The target was a leucine-rich repeat domain-containing protein from Brevibacillus agri. Its binding site spanned a row of parallel strands, an exposed strand edge and a helix near the C-terminus. The binder was a miniprotein of 67 residues. All structures and binding effects described here were computed, and none was tested by experiment.

Target sequence: MRVDTGVHDPQAWLRSLDAGWQERIERGCGSADVFLHAKQLRFIGEGITDVTPLQHCREVRELVLTANEIRSIEALRGCQQLKRLYVPKNQLSDLRPLQGLAYLQMVNVSATAVTDLAPLASLPRLAELDMTHTPVRSLAPLKQAKSLKSLALSRPDAEQLRELGELHSLSELAIVGLGDACESDLAALAQLVNLQMLRLEDVRLPDLAFLPNNRKLRSVKMNKTAIGDISALAELGSLLTLELNDCPELGNLEALGKSASLAKITASYQQFARLKDRFARKIDFSSMTGDMTDEEEEIWHAYVRS

Starting binder: MFFFNEFDRIRDELIEIIGKEFKELGFNPPAVRIKQDGDYLKQKFWAFDKDGNKIEEVAEIVVKVEE

Computed backbone of the complex, before any changes:
């Protein structure tokens, strides 16, 4: 049985909307009835400012509104079946409409004006939160989000790093930029005893000495990141994959050859060339980043095909 | 359970799709070169037969990533 939309005459309702919404619904859904009963809706980069029509989409489970001009998500308050919400690159700041949406599992508010996470604190199934490029200050509400497994944030300060260390349920963490936080503040991450994946983007550090206590860490990804001495990664007994993109400043790279666990490395040719003969076993280097000369490509192919 | 990085998601989906096609054709898993150029993800794939002989560059896929 379909959920009541509160719309008795879908055709008349559609004609009552502004021209932008009429066109979006016709193009994206084909009809008002399809829109009103949709379980998945996607409107990306369409200049949307007002999402009031979505108040009637009470069966929606996944909603993608990326790269619009949305300032309010009040219309979503009644979307009780919503599981996944993507609103990155919008102008919203108020998450109170999400309070009480008990099925929410994934929320992406990246590149929005969100500052207060309190509305997310009581969501019983919230597992993934992307809050990168937001002015959020306090992570304290997330201590109450007992199901939270995956978190992405930008430029954490020392207090936010301390708060991160208290989120013991996290298995995946992405850090985009490090503001004025120093190396000693990263020691708090050692408390993330369940951490399985770490992504560092646009970060500069002298070393990764804090990581060997993250004994479940299986995957490390680095983008545009500089590490003075990367050798701590070789001490991680569970590390299987390392992905390096645009990371020309990784010191002591050859020490990775001492890792007993690494199985796959994605790297530039220059990094591959420094590493290919450093392991007592064959490493999967089948994924390469960046440009190569014809000679470099032949050397790489010879390694992969052997 | 990865972060919402569309470049990484699309990259991995394409590698998986191409890998399945290579397996169905009797080829070894592909070698792939990955490059990000602004908003574009560019991937070149090379095929090797079961004996390790390079067949040649099989595909280059270019995708505009909307983040």
């Amino acid at each position: 049985m379909r959920v009541d939309t509160g719309v008795h005459d879908p055709q008349a309702w559609l004609r009552s909307l502004d021209a932008g919404w009429q066109e979006r619904i016709e193009r994206g859904c084909g009809s008002a009835d399809v829109f009103l009963h949709a379980k998945q809706l996607r409107f990306i980069g369409e200049g949307i400012t007002d999402v009031t029509p979505l108040q009637h989409c009470r069966e929606v489970r996944e909603l993608v509104l990326t790269a619009n001009e949305i300032r309010s998500i009040e219309a979503l308050r009644g979307c009780q079946q919503l599981k996944r919400l993507y609103v990155p690159k919008n102008q919203l700041s108020d998450l109170r409409p999400l309070q009480g949406l008990a099925y929410l599992q994934m929320v992406n508010v990246s590149a929005t004006a969100v500052t207060d996470l309190a509305p997310l604190a009581s969501l019983p199934r919230l597992a993934e939160l992307d809050m990168t490029h937001t002015p959020v200050r306090s992570l304290a509400p997330l201590k109450q989000a007992k199901s939270l497994k995956s978190l992405a944030l930008s430029r954490p300060d020392a207090e936010q790093l301390r708060e991160l260390g208290e989120l013991h349920s996290l298995s995946e963490l992405a850090i985009v930029g490090l503001g004025d936080a120093c190396e000693s503040d990263l020691a708090a991450l050692a408390q993330l005893v369940n951490l399985q994946m770490l992504r560092l983007e646009d970060v500069r550090l002298p070393d990764l000495a804090f990581l060997p206590n993250n004994r479940k860490l299986r995957s490390v990804k680095m983008n545009k990141t500089a590490i003075g001495d990367i050798s701590a990664l070789a001490e991680l007994g569970s590390l299987l994959t390392l992905e390096l993109n645009d990371c020309p400043e990784l010191g002591n790279l050859e020490a990775l050859g001492k890792s007993a666990s690494l199985a796959k490395i994605t790297a530039s040719y220059q990094q591959f060339a420094r590493l290919k003969d450093r392991f007592a076993r064959k490493i999967d280097f089948s994924s390469m980043t960046g440009d190569m000369t014809d000679e470099e490509e032949e050397i790489w192919h010879a390694y992969v095909r052997s | 359970m990865f972060f919402f990085n569309e470049f990484d998601r699309i990259r991995d989906e394409l590698i998986e799709i191409i890998g399945k096609e290579f397996k169905e054709l009797g080829f070894n898993p592909p070698a792939v070169r990955i490059k990000q150029d602004g908003d574009y993800l560019k991937q070149k794939f090379w095929a090797f037969d079961k004996d390790g002989n390079k067949i040649e560059e099989v595909a280059e896929i270019v995708v505009k990533v909307e983040e």

Initially, V32 and I34 in the binder's first strand formed backbone hydrogen bonds with the target segment S286–G290. Binder A31, W46 and F48 rested against the target helix bearing W300, H301 and R305, while the binder's N-terminal loop lay beside the repeats. Each round compared a variant with the parent, the best design up to that point.

## Round 1: F3→Y and K54→Q

F3→Y with K54→Q left predicted affinity essentially unchanged, and the parent was kept. Neither aromatic residue at binder position 3 held a steady contact. Glutamine gave up the salt bridge from binder K54 to target E298, suggesting that this pair was dispensable or was offset by new contacts at the binder's N-terminus.

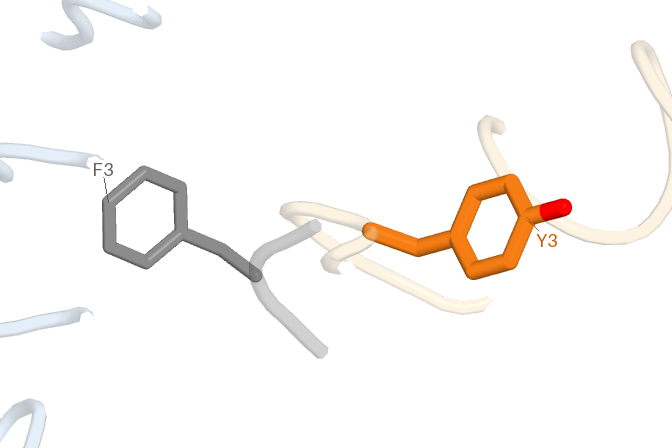
F3→Y, with the old side chain gray and the new one orange; target residues, blue in other close-ups, are too distant to appear. The close-ups each come from a single predicted structure, whose polar contacts are dashed; the discussion ignores those that don't recur across predictions.

## Round 2: F3→Y and Q36→R

Computed binding held steady with F3→Y and Q36→R, so neither was retained. The tyrosine only grazed target R199, and the arginine brought its positive charge near target K224. The binder shifted and gained contacts elsewhere, with no net benefit.

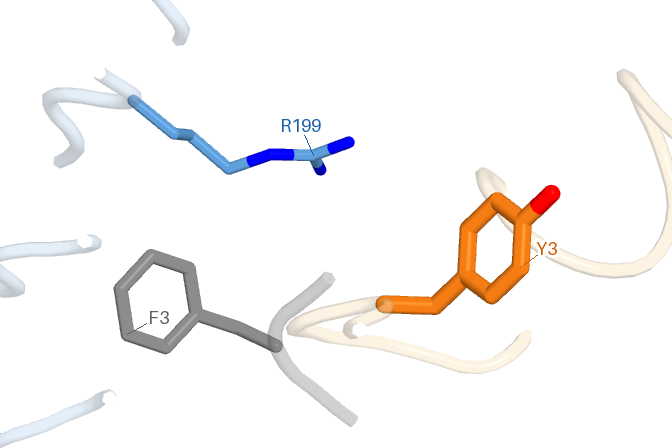
F3→Y beside target R199, with the old binder overlaid on the new pose.

## Round 3: F4→G and G52→Y

Predicted binding was weaker after F4→G and G52→Y, and both were discarded. Binder F4 had lightly touched target L129 and D130, whereas glycine only brushed R199. The new tyrosine lay against target R305. Losing the phenyl ring or replacing a flexible loop glycine could each have outweighed that gain.

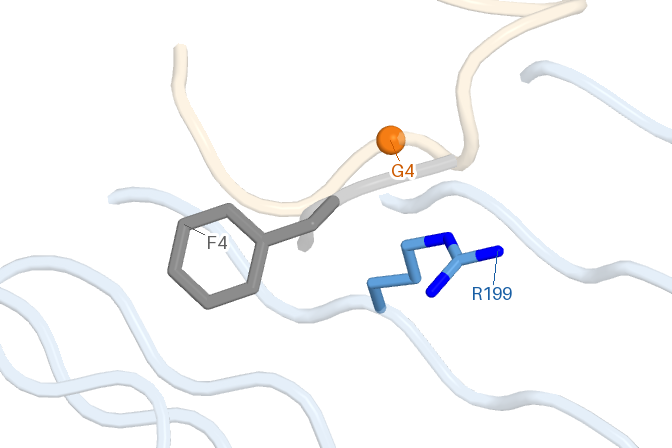
F4→G near target R199.

## Round 4: F4→K and V32→G

With F4→K and V32→G, predicted affinity decreased sharply, and the parent stood. The variant could not be placed reliably on the target. Binder V32 had hydrogen-bonded to the backbones of target S286 and M288 and contacted S287. Glycine can form the same bonds but favors strands much less, so it may have loosened the pairing. Losing the ring at position 4 may also have contributed.

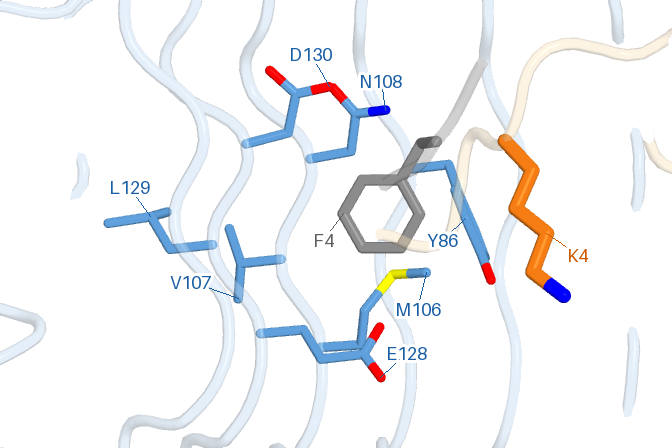
F4→K overlaid on the earlier pose, near target E128, L129 and D130.

## Round 5: P30→I and E67→N

The modelled interface improved with P30→I and E67→N, and this variant became the parent. Isoleucine, like proline, only skimmed target S286, and asparagine kept the backbone hydrogen bond to target K89. The gain lay next door, where binder P29 now met target V304. Isoleucine suits a strand better than proline and may have steadied this segment, although the two substitutions were not separated.

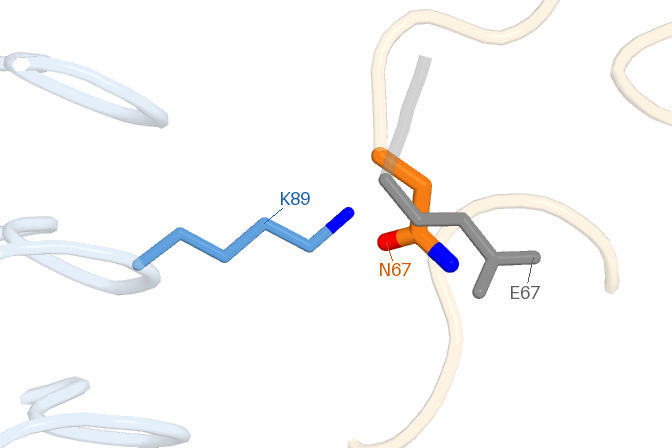
E67→N beside target K89.

## Round 6: F22→L and A31→G

F22→L and A31→G had a strongly negative predicted effect and were dropped. Glycine removed the methyl group that binder A31 had set against target W300, and plausibly made the strand more flexible. Position 22 had no steady target contact before or after, so any cost there probably arose within the binder's fold.

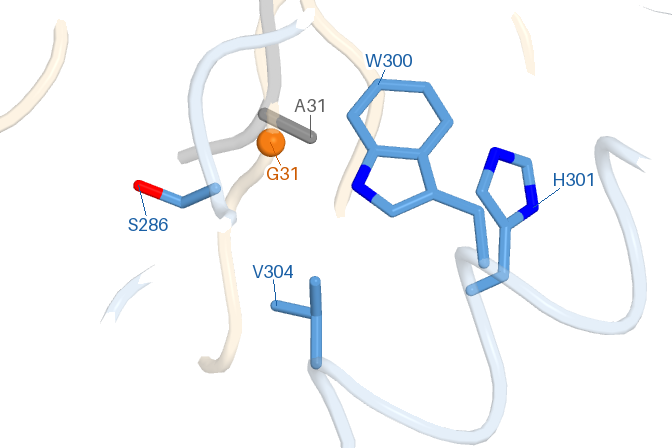
A31→G among target S286, W300, H301 and V304.

## Round 7: K35→Y and W46→Y

Computed binding went down steeply for K35→Y with W46→Y, leaving the parent in place. Binder position 35 lost its salt bridge to target D291. At position 46, tyrosine still met target W300 and H301 and hydrogen-bonded to E297, but its smaller ring may have covered the helix less well than tryptophan.

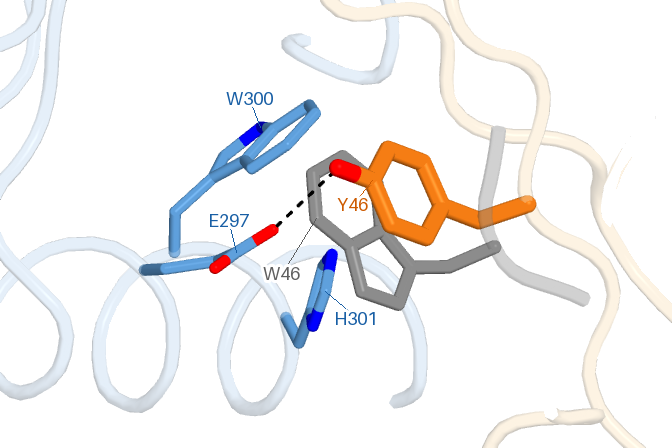
W46→Y against target E297, W300 and H301.

## Round 8: N5→Q and E66→Q

The predicted effect of N5→Q and E66→Q was neutral, and neither was carried forward. Both positions were peripheral: binder residue 5 lost a faint contact with target R199, while residue 66 kept one with target I44.

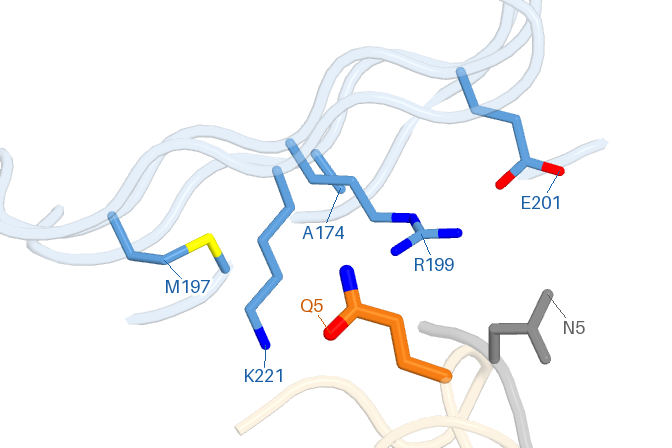
N5→Q near target M197, R199 and E201.

## Round 9: F2→L and K35→A

F2→L with K35→A made little difference to predicted affinity, so the parent remained. Leucine gave up the contacts of binder F2 with target S150, A152 and E172, and alanine lost the salt bridge to target D291. Neither appeared essential, which pointed to W46→Y as the likelier cause of the loss in round 7, though tyrosine at position 35 could have had its own cost.

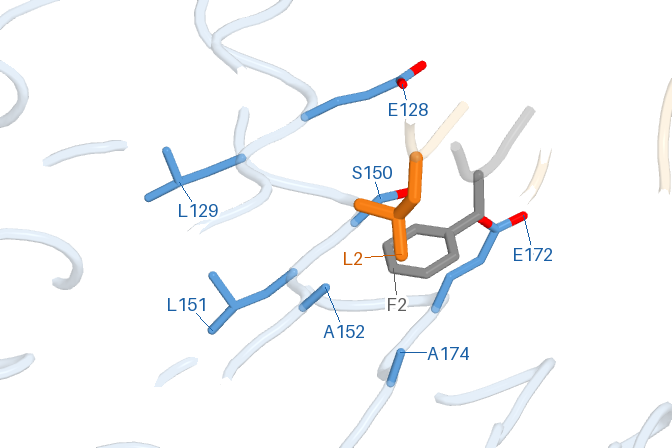
F2→L near target E128, S150, A152 and E172.

## Round 10: F3→Y and K54→I

Predicted binding was about the same with F3→Y and K54→I, and the pair was set aside. The tyrosine found no steady partner, and isoleucine traded the salt bridge with target E298 for a glancing contact with H301. As in round 1, that charge pair seemed to contribute little.

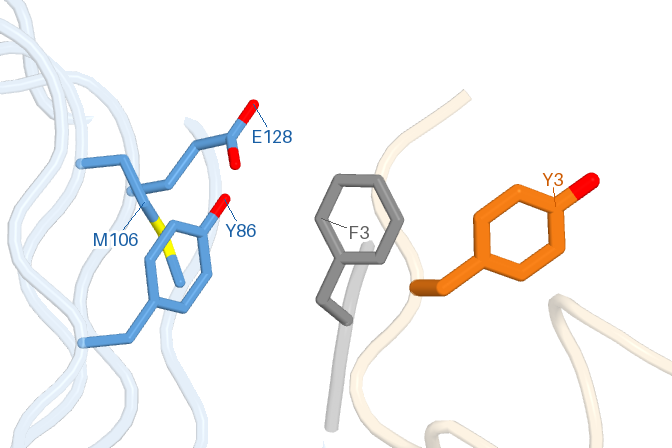
F3→Y near target Y86, M106 and E128.

## Round 11: W46→Y and F48→L

The modelled interface deteriorated markedly under W46→Y and F48→L, which were not kept. Tyrosine again hydrogen-bonded to target E297, but leucine scarcely reached target R305 and lost the contact that binder F48 had made with H301. The binder also shifted. Shrinking both neighboring side chains probably left too little flat surface against the helix.

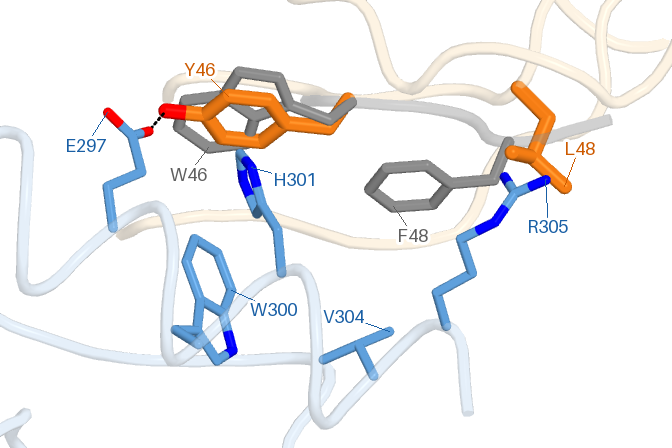
W46→Y and F48→L beside target E297, W300, H301 and R305.

## Round 12: P29→H and F48→W

Predicted affinity increased with P29→H and F48→W, making this the new parent. Tryptophan retained the contacts with target H301 and R305, while histidine lay against R305 where proline had met V304. A broad indole ring is well suited to histidine and arginine partners, and two rings around R305 may have enclosed it better. Either substitution could have supplied the gain.

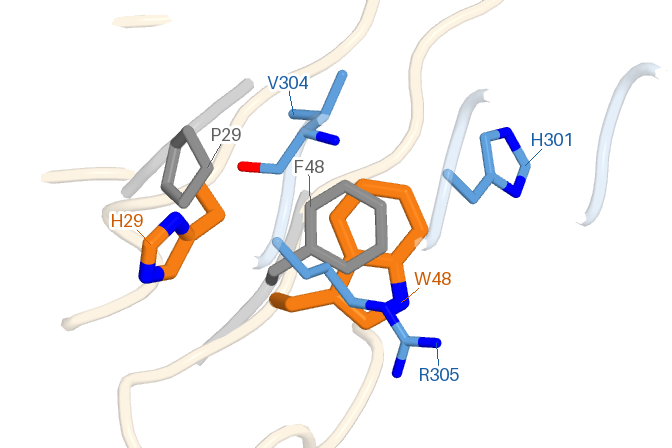
F48→W and P29→H around target H301, V304 and R305.

## Round 13: W46→N and W48→T

After W46→N and W48→T, computed binding went down drastically, and the parent was retained. No dependable binding arrangement emerged. The two tryptophans had covered target E297, W300, H301 and R305, a surface that short polar side chains presumably could not span.

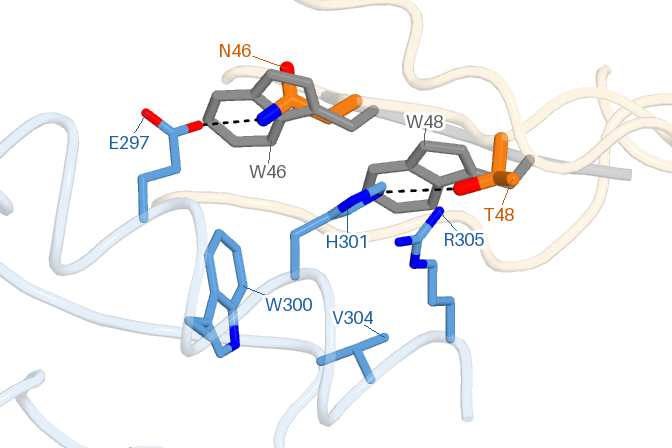
W46→N and W48→T with target E297, W300, H301 and R305.

## Round 14: I18→T and W46→F

The predicted effect of I18→T with W46→F was negative, and both were dropped. Phenylalanine contacted the same target residues as tryptophan, E297, W300 and H301, so the contacts alone did not explain the decline. The smaller ring may have fitted less fully, or threonine, which made no steady target contact, may have destabilized the binder's helix.

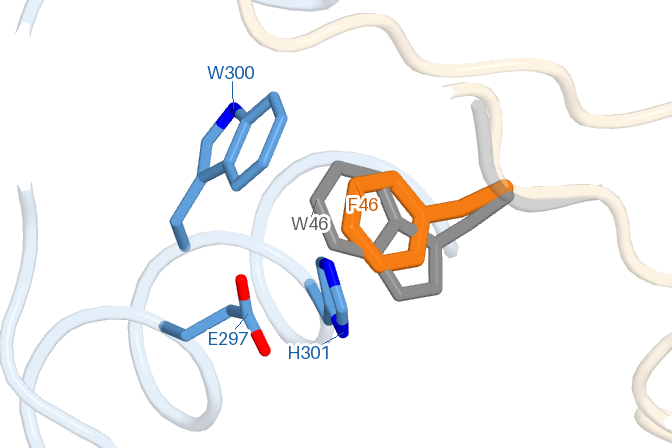
W46→F against target E297, W300 and H301.

## Round 15: A31→G and W46→F

Pairing A31→G with W46→F gave weaker predicted binding, so the parent stayed. Phenylalanine again kept its partners, while glycine only brushed target W300 and V304, against which alanine had nestled. The decline was milder than in round 6, hinting that F22→L had mattered there, although the parents differed.

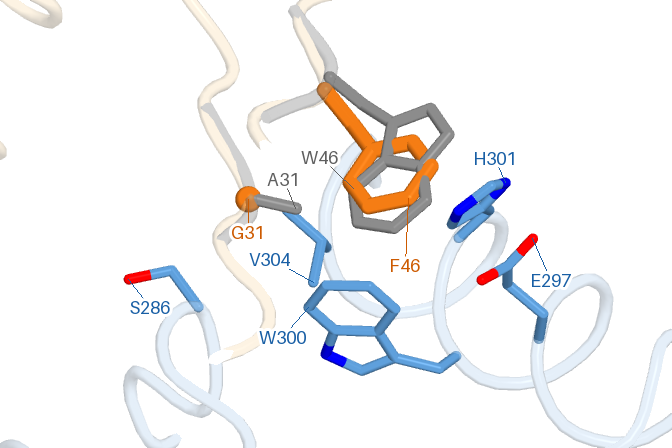
W46→F and A31→G near target W300, H301 and V304.

## Round 16: G19→K and K54→Q

Computed binding hardly moved with G19→K and K54→Q, and neither was adopted. The new lysine approached the like-charged target K264 without evident net cost. Binder position 54 had no steady contact in either design.

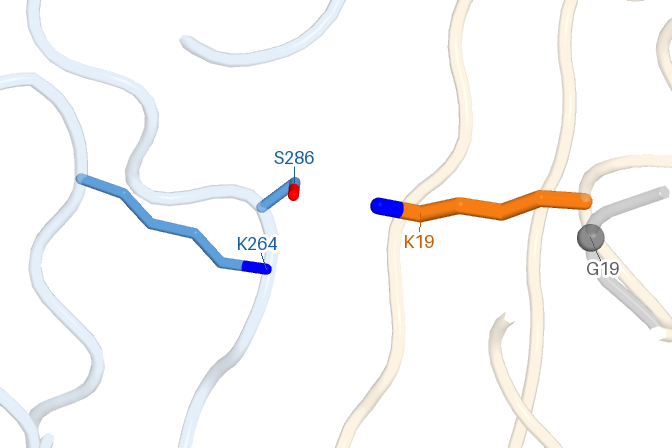
G19→K near target K264 and S286.

## Round 17: F2→H and W46→K

Predicted affinity decreased greatly with F2→H and W46→K, and the variant was discarded. It had no well-defined position on the target. Binder F2 had contacted target E128, but its replacement had been tolerated in round 9. The likelier cause was therefore lysine at position 46, a flexible, charged chain in place of the ring against target W300 and H301.

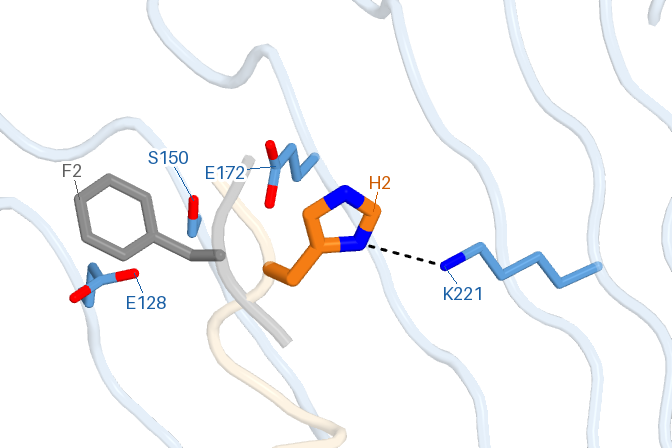
F2→H near target E128, S150 and E172.

## What the predictions favored

The best design came from round 12 and carried P29→H, P30→I, F48→W and E67→N. Its predicted binding was much stronger than that of the starting binder, and its interface was modelled with confidence.

Final binder: MFFFNEFDRIRDELIEIIGKEFKELGFNHIAVRIKQDGDYLKQKFWAWDKDGNKIEEVAEIVVKVEN

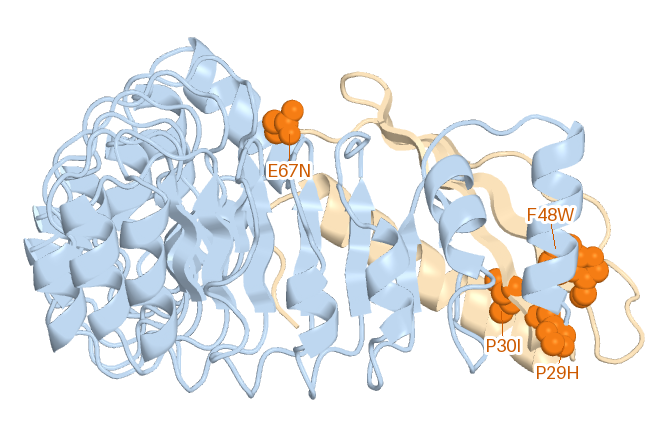
The final complex, with the target pale blue, the binder pale orange and the substituted side chains as orange spheres.

The predictions favored a binder strand paired with target S286–G290 through V32 and I34, with strand-forming isoleucine at position 30 and alanine at 31 against target W300 and V304. Beside it, they favored large aromatic side chains over the target helix: binder W46 against E297, W300 and H301, and binder W48 and H29 around R305. Binder F4 covered a further patch including target A152, A174 and M197, and binder D8 and R11 formed salt bridges with target R199 and E243, although these pairs were never probed.

Binder positions 2, 3 and 54 tolerated some change, as did position 35 with alanine. Because substitutions came in pairs, individual effects remained inferences, but the patterns to avoid were consistent: glycine in the pairing strand, loss of the ring at position 4, smaller side chains at 48, and every tested replacement of W46.